# Shaping a nanobody against a HAD hydrolase-like protein

The target is a HAD hydrolase-like protein from Pseudomonadaceae: MTTTIIFDAFGTLLEIKNRRSPYLKILREGRRQGRRPQADDSYQLMTQSLGLQEAADYFGIELSPELLQHAERSLEEELANISAFPDALEAVALLQGAGLRLGVCSNLAQPYGSSIRHLFPDLDAYGFSFEIGFVKPEPMIYQATCALLGVQPNCGLGGQDRVVMIGDSQRCDRDGPRAVGIMGFHLQGSGHQGITNLVDFAHSVLAETTSI

The starting nanobody is: EVQLVESGGGVVQPGRSLRLSCAASGFSVSSYTMHWVRQAPGKGLEWIGNIQRSGSTQYNPSLKSLVTISRDDSTNTLYLQMNSLRAEDTAIYYCARTGTTIEERKRNGNGFGSWGKGTLVTVSS

Computed backbone of the complex, before any changes:
């Protein structure tokens, strides 16, 4: 029996240090053109494969070549500021070395997917919201991620695989996965009960596997 | 009104092929990520795959050699081609569209805005 681990990405495996918010620049230009912002604009960006020009086209926003170039530079700078957490690199290496199946489940816009693949290139699956078409905590993003990993968690009538998920959002990485039979855990800061770093999490997973 | 109607199901022998159709009205299939899912007797929903606005597809790896999702924008129809059918492929097959508003996505609890009623495929010798 092999335990499968699903990680949240941003805030768990990696971080963006100095955000430039390039998609927000596009939406601001839309406001100048008379487009009223919609509550679900971010859901559209995270559930479709849209680069900056494609997002502008989708929203009906005209970009001058100069504005597009500025937004592309902001995106390039933001991507360059993405780095892996050191404990995430260590934890992933430890779990991979032990033969566990690892994946990511992430709410993100299209350009940020390559940063995750670059920094964590040998995962067994990448469940990206912009490819799958759902966001956490919608049940189907977890189900599709599990399918991509070749596993079926215990969710009543379905599978029998032991699937664990950890991330920095209680709603998206603990409660959402639990609703579909995934053992969800919340990665918290110091001073709280529970898991505060990924290396300790990895050791706990391996100790449980060894004692059974 | 948004509607999705699946068709093309029926009884088919193992090893044969079948193409399912999903006729859409009230929206353009090329403007949304469209999904196929299935539910075998006594089991939960299983995601088959999707086709994105760009035309790019993503498949459940256990099914990728057996299925192809396509669409025809001129007839506003989504297709699921299934090859080398096996008894375990017996299920009700549904097409679904991603919800377009926060309220629509919450209404079904799984993020779909609209579903068809399904078409039954029975693989039996």
């Amino acid at each position: 029996m092999t335990t499968t681990i699903i990680f949240d990405a941003f805030g768990t495996l990696l971080e963006i240090k100095n955000r430039r918010s390039p998609y927000l620049k596009i939406l601001r230009e839309g406001r100048r053109q008379g487009r009223r912002p919609q509550a679900d604009d971010s859901y559209q960006l995270m559930t479709q494969s849209l680069g900056l020009q494609e997002a502008a086209d989708y929203f009906g926003i005209e970009l001058s070549p100069e504005l597009l170039q500025h937004a592309e530079r902001s995106l390039e700078e933001e991507l360059a500021n993405i780095s892996a957490f050191p404990d995430a690199l260590e934890a992933v290496a430890l779990l991979q070395g032990a033969g566990l199946r690892l994946g990511v489940c992430s709410n993100l816009a299209q350009p940020y997917g390559s940063s995750i693949r670059h920094l964590f290139p040998d995962l067994d699956a990448y469940g990206f919201s912009f490819e799958i078409g759902f966001v956490k905590p919608e049940p189907m993003i977890y189900q599709a991620t599990c399918a991509l990993l070749g596993v079926q968690p215990n969710c009543g009538l379905g599978g029998q695989d032991r699937v664990v998920m950890i991330g920095d959002s209680q709603r998206c990485d603990r409660d959402g996965p639990r609703a579909v039979g995934i053992m969800g855990f919340h990665l918290q800061g110091s001073g709280h009960q529970g898991i505060t770093n990924l290396v300790d999490f990895a050791h706990s997973v391996l100790a449980e596997t060894t004692s059974i | 009104e948004v509607q999705l109607v699946e068709s093309g199901g029926g009884v088919v022998q193992p090893g044969r092929s079948l193409r399912l159709s999903c006729a859409a009205s009230g929206f353009s299939v090329s403007s949304y990520t469209m999904h196929w899912v299935r539910q075998a007797p006594g089991k939960g929903l299983e995601w088959i795959g999707n086709i994105q606005r760009s035309g790019s597809t993503q498949y459940n790896p256990s099914l990728k050699s057996l299925v192809t999702i396509s669409r025809d924008d001129s007839t506003n129809t989504l297709y699921l081609q299934m090859n080398s059918l096996r008894a375990e492929d017996t299920a009700i097959y549904y097409c679904a569209r991603t919800g377009t508003t926060i309220e629509e996505r919450k209404r079904n609890g799984n993020g779909f805005g609209s579903w068809g009623k399904g078409t039954l495929v029975t693989v039996s010798s």

The target site combines hydrophobic side chains, including F134, M140 and L148, with polar ones such as Q44, Q48 and E131. All structures and outcomes here come from computed predictions of the interface, not from binding measurements. Each step makes substitutions in the parent sequence, the best binder so far, and numbering runs sequentially along each chain.

## Step 1

What follows from Q to L at position 52 and R to P at position 105? The predicted effect is strongly negative. In the parent, binder Q52 rests against target E131, while binder R105 forms a salt bridge with target E138 and hydrogen-bonds to the G133 backbone. Proline can do neither and may distort CDR3, but the variant cannot be placed reliably.

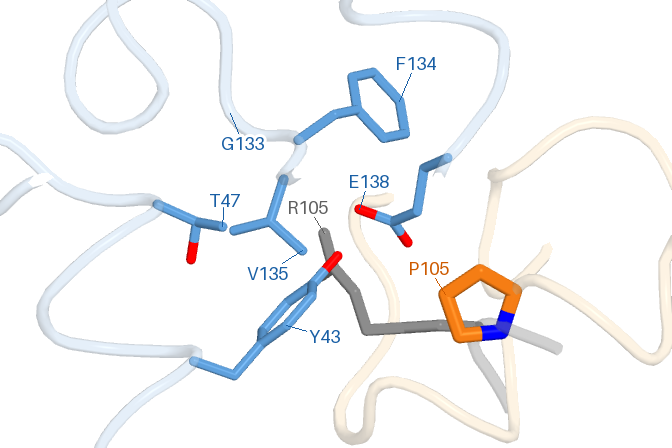
R to P at position 105, with the old side chain gray, the new one orange, and target residues including G133 and E138 blue. These views use one predicted model apiece and draw its polar contacts as dashes; the text goes by what most predictions agree on, which may be fewer bonds.

## Step 2

How do H to V at position 35 and N to I at position 50 fare? The modelled interface improves, and both are kept. Binder V35 retains the contact with target F134, while I50 trades backbone hydrogen bonds to target E131 and I132 for packing against I132. Nonpolar side chains plausibly suit these hydrophobic neighbors.

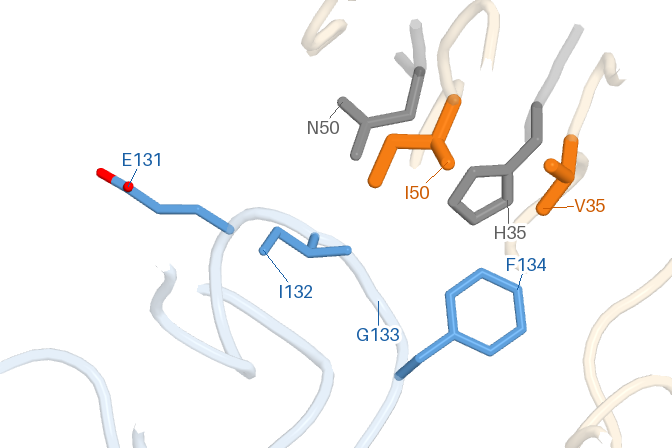
N to I at position 50 and H to V at position 35, near target I132 and F134.

## Step 3

What about I to W at position 50, T to W at position 98 and I to R at position 102? This is a far poorer predicted binder. The old side chains meet target I132, F134 and the A39–D40 pair, respectively. No dependable pose emerges, so crowding by the tryptophans is only a guess.

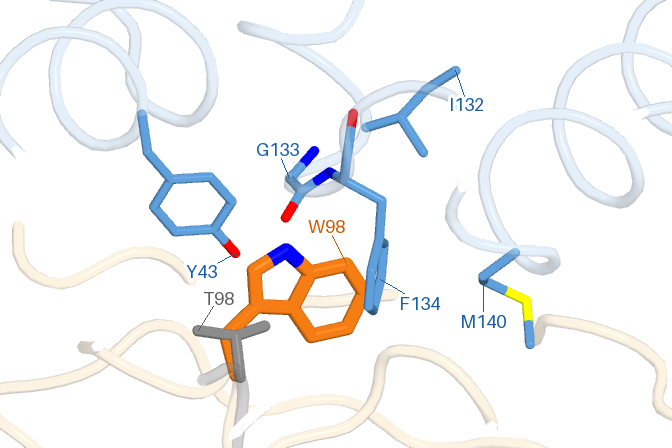
T to W at position 98, laid onto the earlier pose near target G133 and F134.

## Step 4

How does the complex respond to I to N at position 102 and E to R at position 103? The pair is predicted to destabilize it. Binder I102 lies against target A39 and D40, whereas N102 only grazes A39. Position 103 has no steady contact either way, so lost packing is the likelier cause.

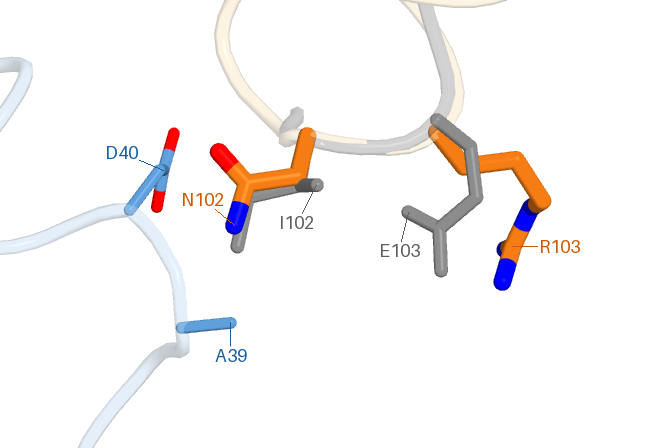
I to N at position 102 and E to R at position 103, with target A39 and D40.

## Step 5

What comes of T to I at position 101, G to A at position 109 and G to H at position 111? The variant underperforms in silico. Binder I101 gains packing against target E138, but the glycines' faint contacts disappear. Perhaps more costly, binder R105 loses its salt bridge, and binder T100 its backbone hydrogen bond to target Q44.

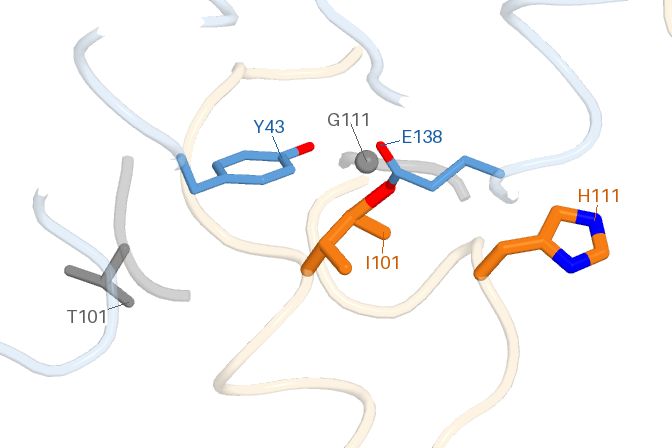
T to I at position 101 and G to H at position 111, with target Y43 and E138 and the old binder overlaid on the new pose.

## Step 6

Where do I to L at position 50, R to K at position 105 and F to Y at position 112 lead? The modelled interface deteriorates sharply. Binder L50 still meets target I132, but K105 lies against target Y43 instead of pairing with E138. Binder Y112 keeps target F134 and loses M140. Even conservative substitutions can rearrange contacts.

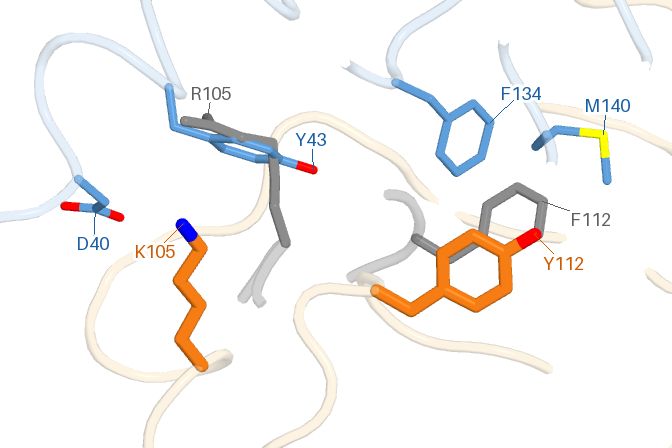
R to K at position 105 and F to Y at position 112, with target Y43, F134 and M140 and the old binder overlaid on the new pose.

## Step 7

What happens with Y to N at position 32, T to A at position 98, E to R at position 103 and F to M at position 112? The predicted effect is positive, and this becomes the parent sequence.

The pose shifts. Binder N32 hydrogen-bonds to target Y58, where tyrosine had no steady partner. Binder position 98 moves from target F134 to G133, and the backbones of binder A98 and T33 bond to target Q48. These polar gains may outweigh M112 giving up target F134 and M140, while R103 merely brushes target Q38. No substitution can be credited alone.

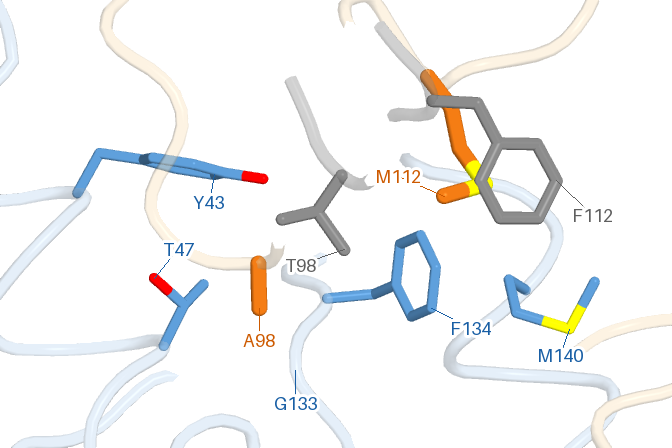
T to A at position 98 and F to M at position 112, with target G133, F134 and M140.

## Step 8

How do T to S at position 33, I to N at position 50, A to G at position 98 and I to P at position 102 perform? They are predicted to destabilize the complex greatly. Binder S33 keeps only its backbone bond to target Q48, and G98 loses alanine's Q48 bond and firm G133 contact, probably loosening this patch. Binder N50 replaces packing on target E131 with a hydrogen bond, while position 102 stays disengaged.

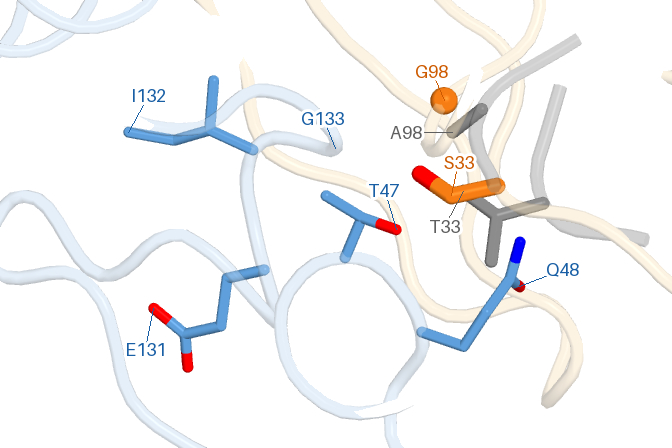
T to S at position 33 and A to G at position 98, near target Q48 and G133.

## Step 9

What do R to S at position 53, T to E at position 101 and R to T at position 103 bring? The predicted effect is about neutral, so the parent stays. Binder S53 loses arginine's packing against target L50 and Y58. Binder E101 may compensate, leaving target D40 to hydrogen-bond with Y43 and touch E138. Position 103 loses only a glancing contact.

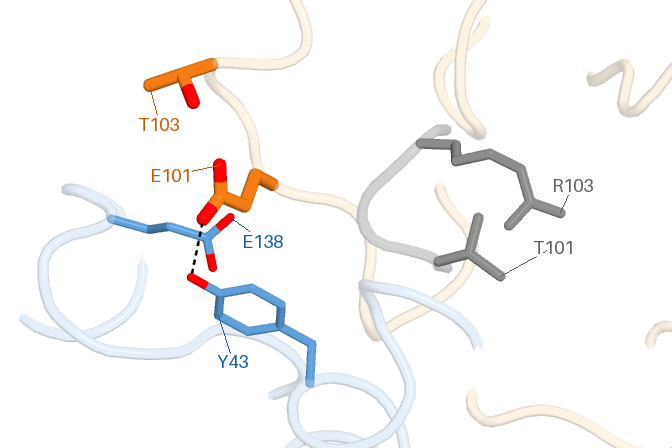
T to E at position 101 and R to T at position 103, with target Y43 and E138 and the old binder overlaid on the new pose.

## Step 10

And T to N at position 101 with R to K at position 105? The modelled interface holds roughly level, and neither is kept. Binder N101 gives up target D40, apparently a minor contact. Binder R105 already lacks its earlier salt bridge, and lysine finds no partner either.

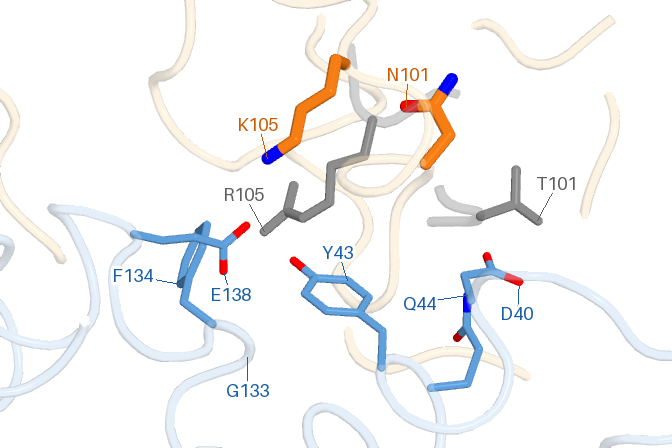
T to N at position 101 and R to K at position 105, with target D40 and E138.

## Step 11

What results from N to S at position 32, T to S at position 101 and I to L at position 102? The variant is a poorer predicted binder. Binder S32, perhaps too short, loses the hydrogen bond to target Y58, and binder T33 loses its backbone bond to target Q48. Binder S101 only skims target D40, and new packing of L102 against target Y43 seems insufficient compensation.

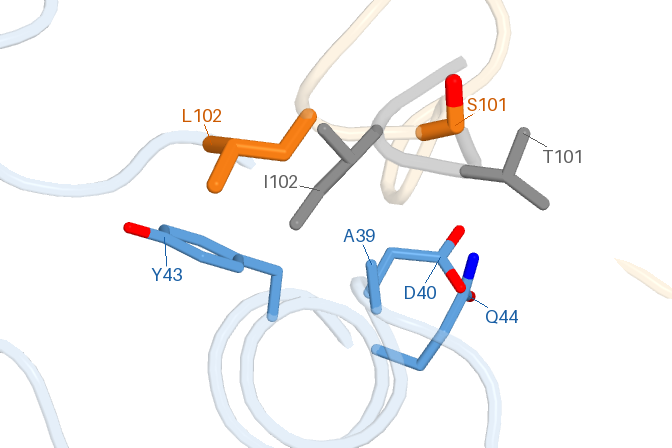
I to L at position 102 and T to S at position 101, near target D40 and Y43.

## Step 12

How about I to N at position 50, T to F at position 100 and T to S at position 101? The variant outperforms the parent in silico and replaces it. Binder N50 hydrogen-bonds to the backbone of target E131, where isoleucine only packed, and binder W47 exchanges target I132 for L148. Binder F100, like threonine, just grazes target Y43, and S101 loses target D40. The new bond may help, but it also appears in step 8, so contacts do not fully explain the gain.

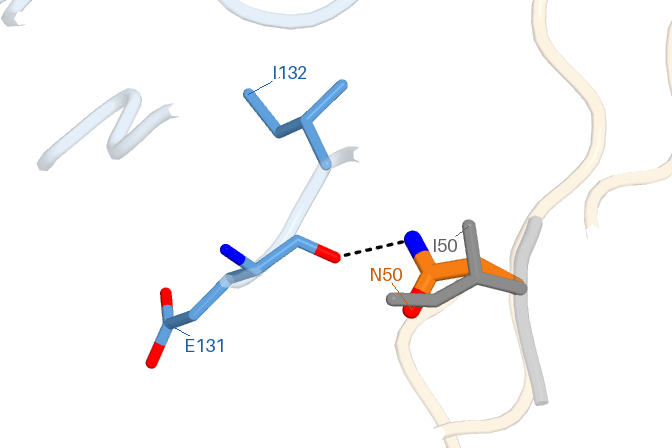
I to N at position 50, beside target E131 and I132.

## Step 13

What is the effect of V to L at position 35, N to K at position 50 and R to H at position 105? The modelled interface deteriorates severely. In a different pose, binder L35 scarcely reaches target F134, and K50 leaves target E131 for G133 and F134. Position 105 remains unengaged. The longer side chains at 35 and 50 may not fit the parent's arrangement.

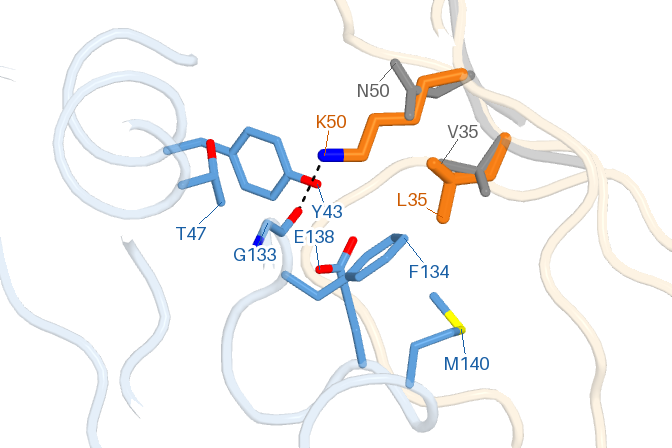
N to K at position 50 and V to L at position 35, with target G133 and F134 and the old binder overlaid on the new pose.

## Step 14

How do A to S at position 98 and F to T at position 100 compare with the parent? Their predicted effect is negative. Binder S98 still meets target G133, and position 100 still touches the target only lightly. The likely cost is the loss of backbone hydrogen bonds from binder positions 98 and 99 to target Q48 and T47, respectively.

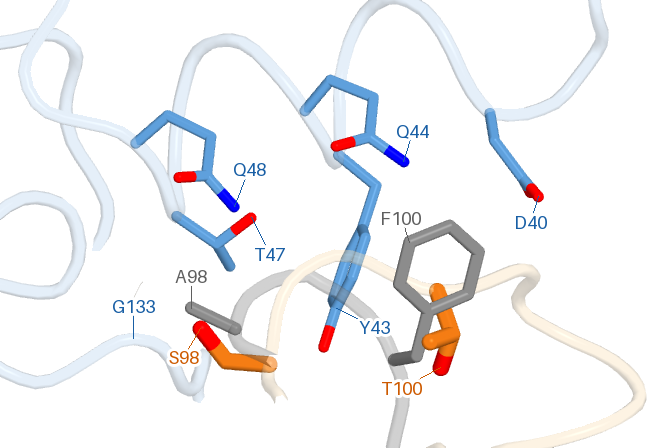
A to S at position 98 and F to T at position 100, near target Y43, T47 and Q48.

## Step 15

What do N to F at position 32, G to L at position 99 and F to D at position 100 produce? A much poorer predicted binder results. The pose shifts, binder F32 loses the bond to target Y58, and L99 loses glycine's backbone bonds to target Q44 and T47. Backbone bonds to target Q48 also go. Binder D100 bonds through its backbone to target Q44 and R105 regains its salt bridge, apparently too little in return.

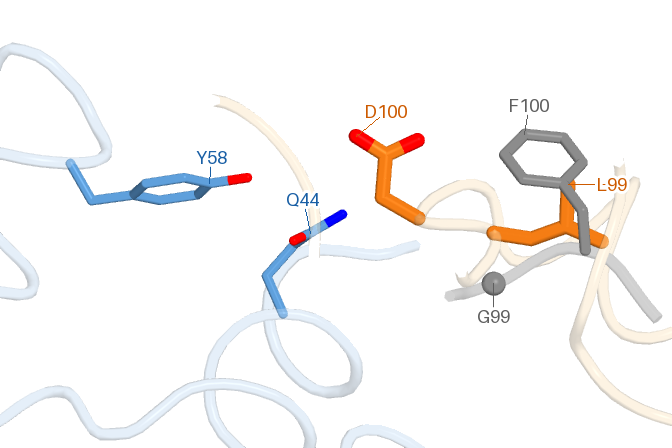
G to L at position 99 and F to D at position 100, with target Q44 and Y58 and the old binder overlaid on the new pose.

## Step 16

Where do S to D at position 31 and G to I at position 99 take the design? It underperforms in silico by a wide margin. Binder D31 loses a faint contact with target Y58, and I99 merely brushes target Y43 instead of bonding to Q44 and T47. The pose shifts, breaking CDR1 bonds to target Y58 and Q48. As with leucine, bulk at 99 probably prevents the backbone's close approach.

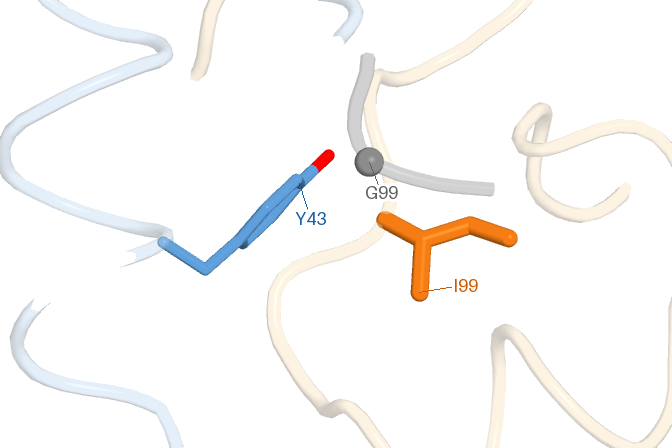
G to I at position 99, with target Y43 and the old binder overlaid on the new pose.

## What this target wants from a binder

The best design comes from step 12 and is a far better predicted binder than the start: EVQLVESGGGVVQPGRSLRLSCAASGFSVSSNTMVWVRQAPGKGLEWIGNIQRSGSTQYNPSLKSLVTISRDDSTNTLYLQMNSLRAEDTAIYYCARAGFSIRERKRNGNGMGSWGKGTLVTVSS

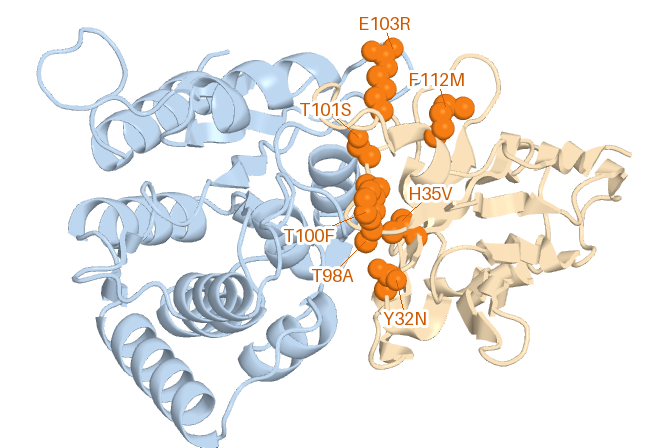
The final complex, with the target pale blue, the binder pale orange and side chains that differ from the start as orange spheres.

The predictions favor small residues at binder A98 and G99, whose backbones hydrogen-bond to target Q44, T47 and Q48. Around them, they favor compact polar side chains: binder N32 for target Y58, T33 for target Q48 and, in this pose, N50 for the target E131 backbone.

The favored design also covers the hydrophobic patch. Binder V35 and W115 meet target F134, binder V37, L45 and W47 meet target M140, and binder W47 and P61 lie against target A147 and L148.

Binder positions 101, 103 and 105 appear more tolerant once the pose of step 7 is adopted. Although substitutions always come in groups here, the predictions argue against bulk at 98 or 99, long or aromatic side chains at 50, and even small changes that disturb the hydrogen bonds to target Q48 and Y58.